The target was the co-chaperonin GroES from Candidatus Kaiserbacteria.

Target sequence: MKNATKKEIGIIPLGDRVLVRPLSEQELSTASSLGIILPDAAKKAQTGQGEVIAVGAGKTLDSGEKVAAPVAAGDRVLYSKYSYEEVSADGIDYHILSADNLLAVFK

Starting nanobody, numbered sequentially along the chain: QVQLQESGGGLVQPGGSLRLSCAASGSVSGIYARGWYRQPPGKQREWVATIFSTGFTNYADSVKGRFAISRDNAKNTVYLQMNDLKPEDTAVYYCNAEAGTLSSWGQGTQVTVSS

In silico complex, binder last:
Amino acid sequence: MKNATKKEIGIIPLGDRVLVRPLSEQELSTASSLGIILPDAAKKAQTGQGEVIAVGAGKTLDSGEKVAAPVAAGDRVLYSKYSYEEVSADGIDYHILSADNLLAVFK
Amino acid sequence: QVQLQESGGGLVQPGGSLRLSCAASGSVSGIYARGWYRQPPGKQREWVATIFSTGFTNYADSVKGRFAISRDNAKNTVYLQMNDLKPEDTAVYYCNAEAGTLSSWGQGTQVTVSS
Repeated sequence: MKNATKKEIGIIPLGDRVLVRPLSEQELSTASSLGIILPDAAKKAQTGQGEVIAVGAGKTLDSGEKVAAPVAAGDRVLYSKYSYEEVSADGIDYHILSADNLLAVFK
Repeated sequence: QVQLQESGGGLVQPGGSLRLSCAASGSVSGIYARGWYRQPPGKQREWVATIFSTGFTNYADSVKGRFAISRDNAKNTVYLQMNDLKPEDTAVYYCNAEAGTLSSWGQGTQVTVSS
């Protein structure tokens, strides 16, 4: 059994996948104070915004090189809801998606 | 890594209030969520409340309207204000922090609600 302070490793995205916490509508409304509002993106069922939680180690190319999604934990991203997997645990929703579904990083 | 320390537990009568604190130290950057869980006697640990780095909060149904999670970023501290306490709220309360794929936990503080 682990010591008194236990650390649990959560969901680890594999390959070029990215673990994202989707932002709620309330969080998206608050983000408007940062001047980043996409008028119809949040209204369309086909896109979402989220906070990157973890980035997979990368897709292995034919050369043997691994190329990860060009994002980092903490980044805010716009992504396509065309293909993602949803996992929920303890009041936190996560989306797992491939790099191909990442559309933009907000700076 | 992040180190977490809970405080503020104790014995309280039904209907009473307590405020728990959770101070974070160490590598606090990258935390996207802080939360409270509890483990009632003889039961599994259960989620209570979460506050995200954005300030958004979420609660388990059993505590909505009675508990409020909040934070003081200058002190790296998260609070749980517990009002209208019931005997069913008796548990060891643990705070938690989520950073990347890692969860960090405090050692826990006992809350006992007894008449």

Nothing here was measured; all structures and binding effects were computational predictions.

It would seem that T54S with T101I left predicted affinity far lower than that of the starting design, which stayed the running best. Binder Thr54 in CDR2 had hydrogen-bonded to target Glu27, while binder Thr101 in CDR3 had paired backbones with target Gly10 and rested against Ile12. The variant could not be placed reliably, so its contacts offered no explanation.

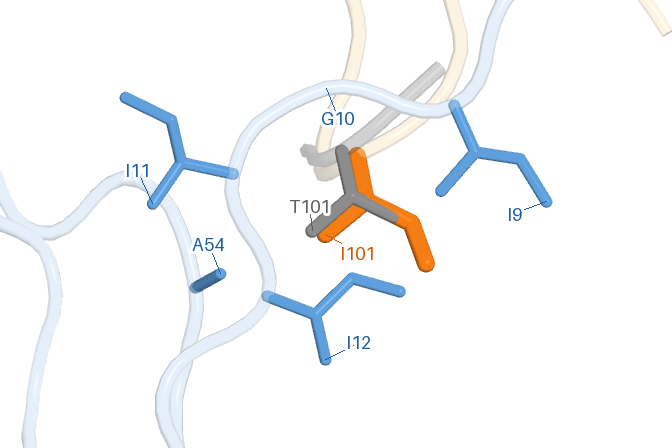
T101I overlaid on the earlier pose, with the old side chain gray, the new one orange and target residues, including Gly10 and Ile12, blue. Only one of the repeated predictions is pictured each time, with dashes for its possible hydrogen bonds; a bond that most other predictions lack is treated as absent in the text.

With T101K and S103V in place, the binder was predicted to bind far worse. Its Thr101 and Ser103 had made backbone hydrogen bonds to target Gly10 and Glu8, and no dependable pose replaced that arrangement. Such bonds need no particular side chain, so any disruption was probably indirect.

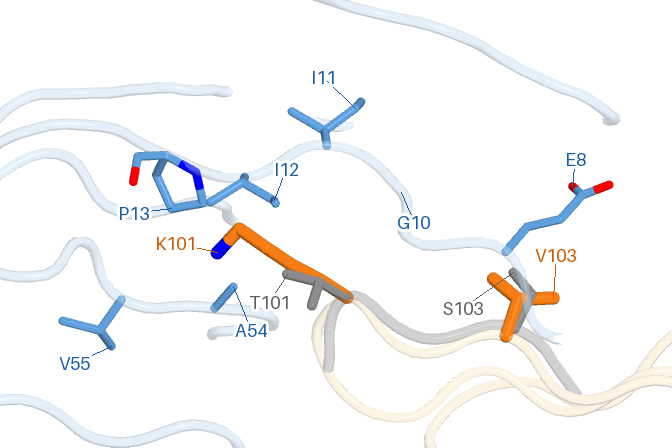
T101K and S103V overlaid on the earlier pose, near target Glu8, Gly10 and Ile12.

The F56T and G100L variant probably bound far less strongly, by computation, and its position was uncertain. Binder Phe56 had lain against target Ser24, Gln26 and Glu27, and binder Gly100 had grazed target Ile53. Losing the ring's broad surface or glycine's flexibility could have been responsible.

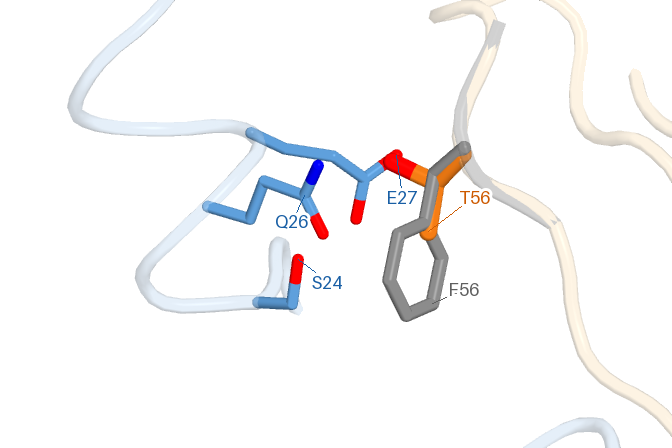
F56T overlaid on the earlier pose, beside target Ser24, Gln26 and Glu27.

A33W and F56H, when placed in the running best, shifted predicted binding very unfavorably. Binder Ala33 had only brushed target Ile92. Tryptophan may have been too large there, or histidine too polar a substitute for binder Phe56, but no trustworthy pose was available to decide.

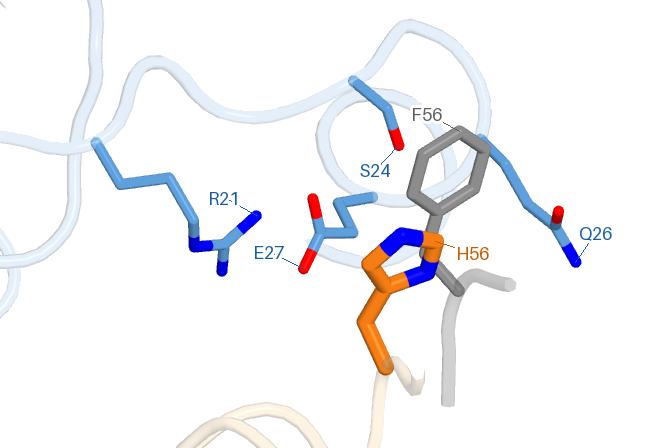
F56H with target Arg21, Ser24, Gln26 and Glu27.

For the binder carrying T101M and S104D, modelled association was strongly disfavored relative to the running best. Methionine lengthened the side chain beside target Ile12, and aspartate added charge where binder Ser104 had skimmed target Lys6 and Lys7. Despite the apparently complementary charges, no convincing complex emerged.

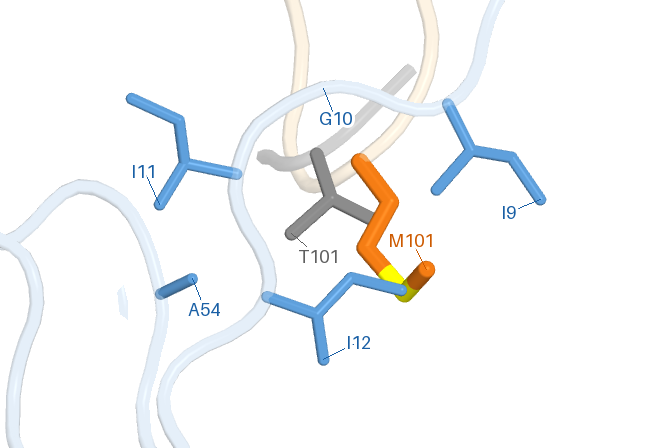
T101M overlaid on the earlier pose, near target Ile9, Ile12 and Ala54.

It would seem that T101G with L102G left computed affinity much lower, with no settled pose. The swaps removed the binder side chains that had met target Ile12 and Ile9. Consecutive glycines may also have loosened CDR3, making it costlier to order against the target.

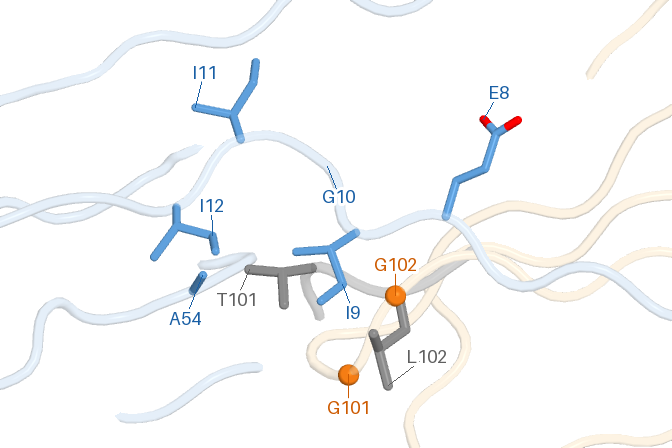
T101G and L102G overlaid on the earlier pose, along target Glu8 to Ile12.

With F56Y and T101F in place, the binder was expected to bind far worse. One swap added a hydroxyl to the ring beside target Gln26 and Glu27; the other put a bulky ring where threonine had met target Ile12. The new contacts could not be established.

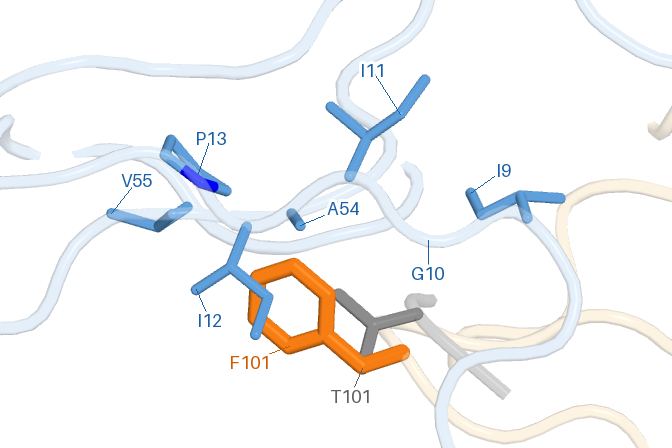
T101F with target Ile9, Ile12, Pro13 and Ala54.

The L102V and S103E variant probably bound far less strongly, according to the prediction, and lacked a credible pose. Binder Leu102 had leaned on target Ile9, next to the backbone bond between binder Ser103 and target Glu8. Valine's shorter reach may have mattered, though it could not be separated from the added charge.

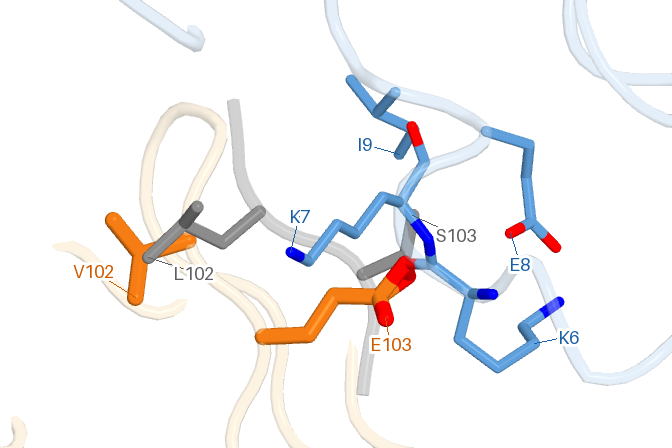
L102V and S103E beside target Lys6, Lys7, Glu8 and Ile9.

Y32N and S104T, when placed in the running best, shifted modelled binding sharply for the worse and left the pose unresolved. Binder Tyr32 in CDR1 had nestled against target Arg21, Ile53, Ile92 and Tyr94, hydrogen-bonding to the last. Asparagine seemed too small to cover that patch, while the other swap altered only a marginal contact.

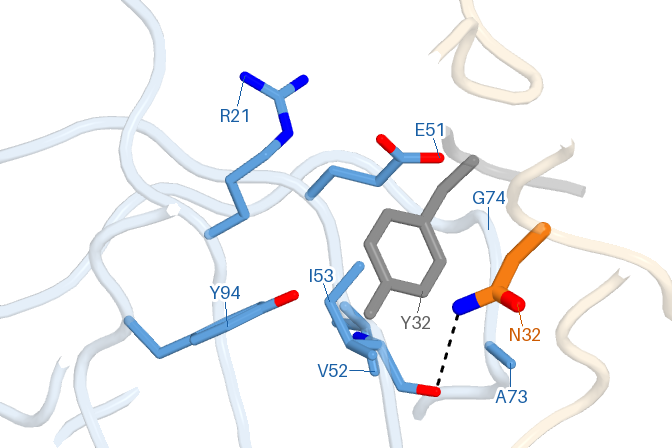
Y32N with target Arg21, Ile53 and Tyr94.

For the binder carrying Y32N and L102I, predicted association was heavily disfavored, again without a reliable placement. Isoleucine preserved the hydrophobic character that had faced target Ile9. The shared loss of binder Tyr32 made it the likelier cause in this variant and the previous one, although it was never swapped alone.

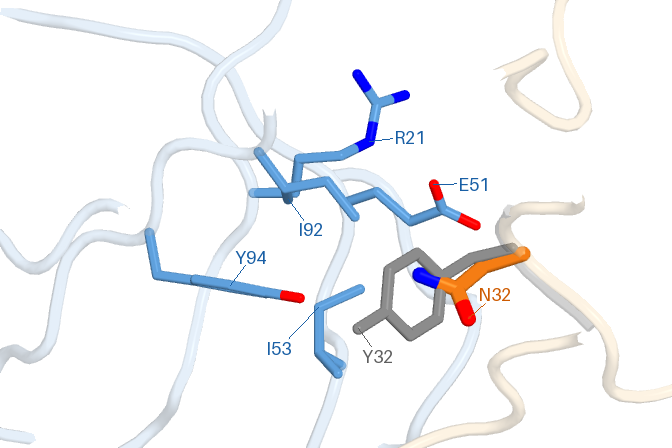
Y32N overlaid on the earlier pose, near target Arg21, Ile53, Ile92 and Tyr94.

It would seem that F52Y with S103L left predicted affinity far lower. Binder Phe52 had sat against target Arg21 and Ile92, where an extra hydroxyl might have been awkward to bury, and leucine added bulk by the backbone bond to target Glu8. With the pose uncertain, neither idea could be checked.

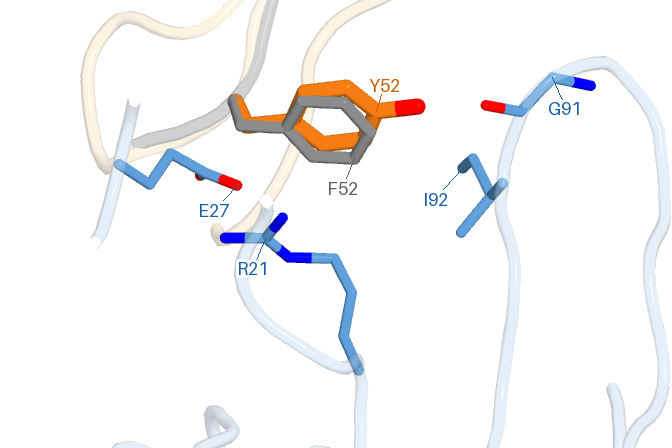
F52Y overlaid on the earlier pose, near target Arg21 and Ile92.

With F56Y and S104E in place, the binder was predicted to bind better, and both swaps entered the running best. Binder Tyr56 kept the ring's contacts with target Ser24, Gln26 and Glu27. Binder Glu104 lightly touched target Thr5 and Lys6, where serine had brushed Lys6 and Lys7. Attraction to the lysines might have helped, but aspartate had offered the same charge in a losing pair, and the contacts did not clearly explain the gain. Tolerance of tyrosine here cast suspicion on T101F for that pair's earlier loss.

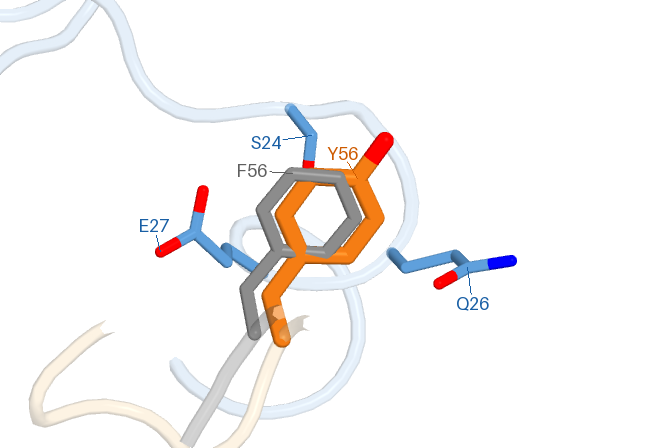
F56Y beside target Ser24, Gln26 and Glu27.

The E98F and S103E variant probably bound more strongly, as modelled, and became the running best. Binder Glu98 had contacted target Ile92; phenylalanine reached Ile9 and Asp90 as well, plausibly suiting the isoleucines better than a carboxylate had. Binder Ser103 by then only grazed target Lys6 and Lys7, whereas Glu103 paired backbones with Lys7 and lay against Lys7, Ile9 and Asp90, despite sharing the aspartate's charge. Binder Trp105 also gained contact with target Thr5. Since S103E had lost alongside L102V, its value may have depended on its neighbors, or Phe98 may have supplied the gain.

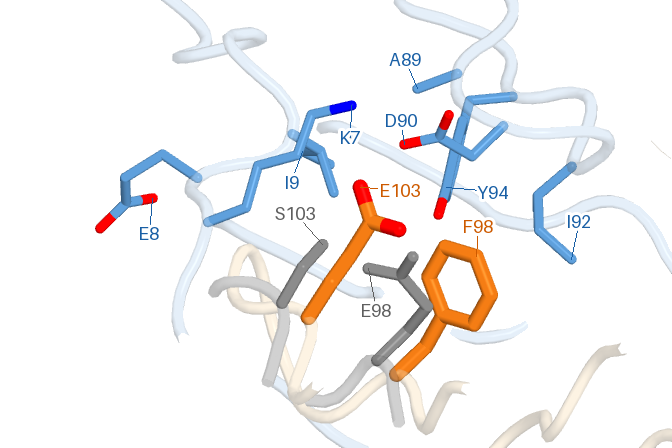
E98F and S103E with target Lys7, Ile9, Asp90 and Ile92.

Y56F and G100F, when placed in the running best, shifted predicted binding unfavorably and were not kept. Binder Phe56 met the same target residues as tyrosine had. Binder Phe100 reached target Ala73, replacing glycine's faint contact with Ile53. These contacts did not explain the loss, though both variants that replaced binder Gly100 fared worse, hinting that the loop needed its flexibility.

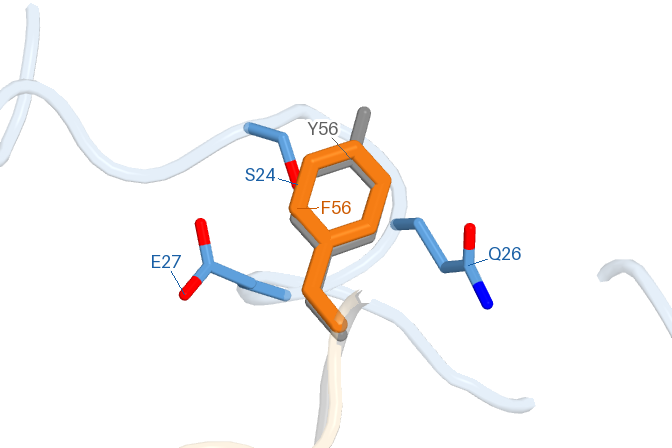
Y56F beside target Ser24, Gln26 and Glu27.

For the binder carrying F52Q and L102Y, computed association was disfavored, so the running best stood. Binder Gln52 kept contact with target Ile92 and added hydrogen bonds to Gly91 and Asp93, but gave up the ring's contact with Arg21. Binder Tyr102 met target Lys6, whereas leucine had by then rested on Glu8. Elsewhere, binder Ala33 settled against target Ile92, and hydrogen bonds from the binder's framework to target Asp90 rearranged. Binder Tyr32 lost both its packing and its hydrogen bond with target Tyr94. The new polar bonds apparently did not repay the lost aromatic contacts.

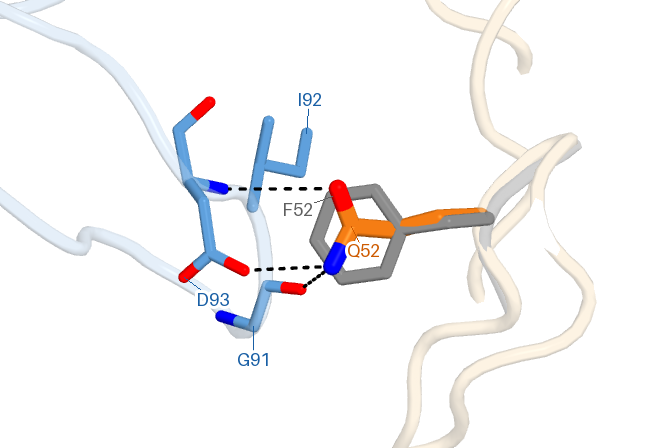
F52Q with the old binder overlaid on the new pose, beside target Gly91, Ile92 and Asp93.

It would seem that A99E with T101L left predicted affinity higher, and both were carried forward. Binder position 99 had no persistent target contact before or after. Binder Leu101 gave up threonine's hydrogen bond to target Glu8, kept the backbone pairing and packing with Ile9, and extended to Ile12 and Ala54. Filling that hydrophobic patch was a plausible cause, though unproven without a single swap. Isoleucine, methionine and phenylalanine had all appeared here in losing pairs, but in the starting design, where this position paired with target Gly10. Shape, partner swaps or the shifted alignment of CDR3 could have made the difference.

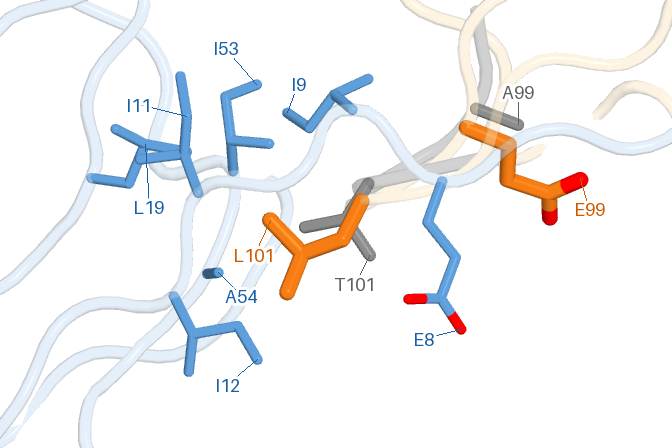
T101L and A99E with target Ile9, Ile12, Ile53 and Ala54.

The overall best design carried F56Y, E98F, A99E, T101L, S103E and S104E. It was predicted to bind far better than the start, with moderate confidence in its modelled interface.

Final sequence: QVQLQESGGGLVQPGGSLRLSCAASGSVSGIYARGWYRQPPGKQREWVATIFSTGYTNYADSVKGRFAISRDNAKNTVYLQMNDLKPEDTAVYYCNAFEGLLEEWGQGTQVTVSS

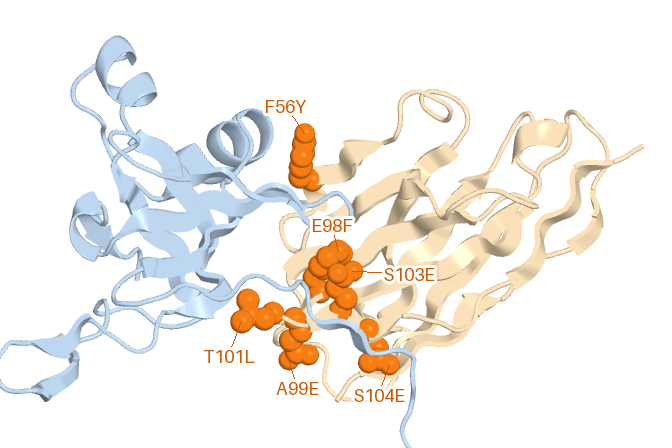
The whole final complex, with the target pale blue, the binder pale orange and side chains that differ from the start as orange spheres.

The predictions favored a binder that ran along the target's N-terminal stretch, with binder Leu101, Glu103 and Trp105 pairing backbones with target Ile9, Lys7 and Thr5. Around that pairing they favored hydrophobic side chains: leucine at 101 against target Ile9, Ile12 and Ala54, and phenylalanine at 98 against target Ile92. Glutamate suited binder position 104, where it finally hydrogen-bonded to target Thr5 and lay against Lys6.

They also favored keeping the binder's aromatic rings: Tyr32 on target Arg21, Ile53 and Tyr94; Phe52 on target Arg21 and Ile92; Tyr56 on target Ser24, Gln26 and Glu27; and framework Tyr37 and Trp47 at target Asp90 and Gly91. Binder Thr54 retained its hydrogen bond to target Glu27. Disfavored variants included those that removed the rings at binder positions 32, 52 or 56, enlarged Ala33 or Gly100, or replaced Leu102. Because every swap came with a partner, these preferences remained inferences from pairs.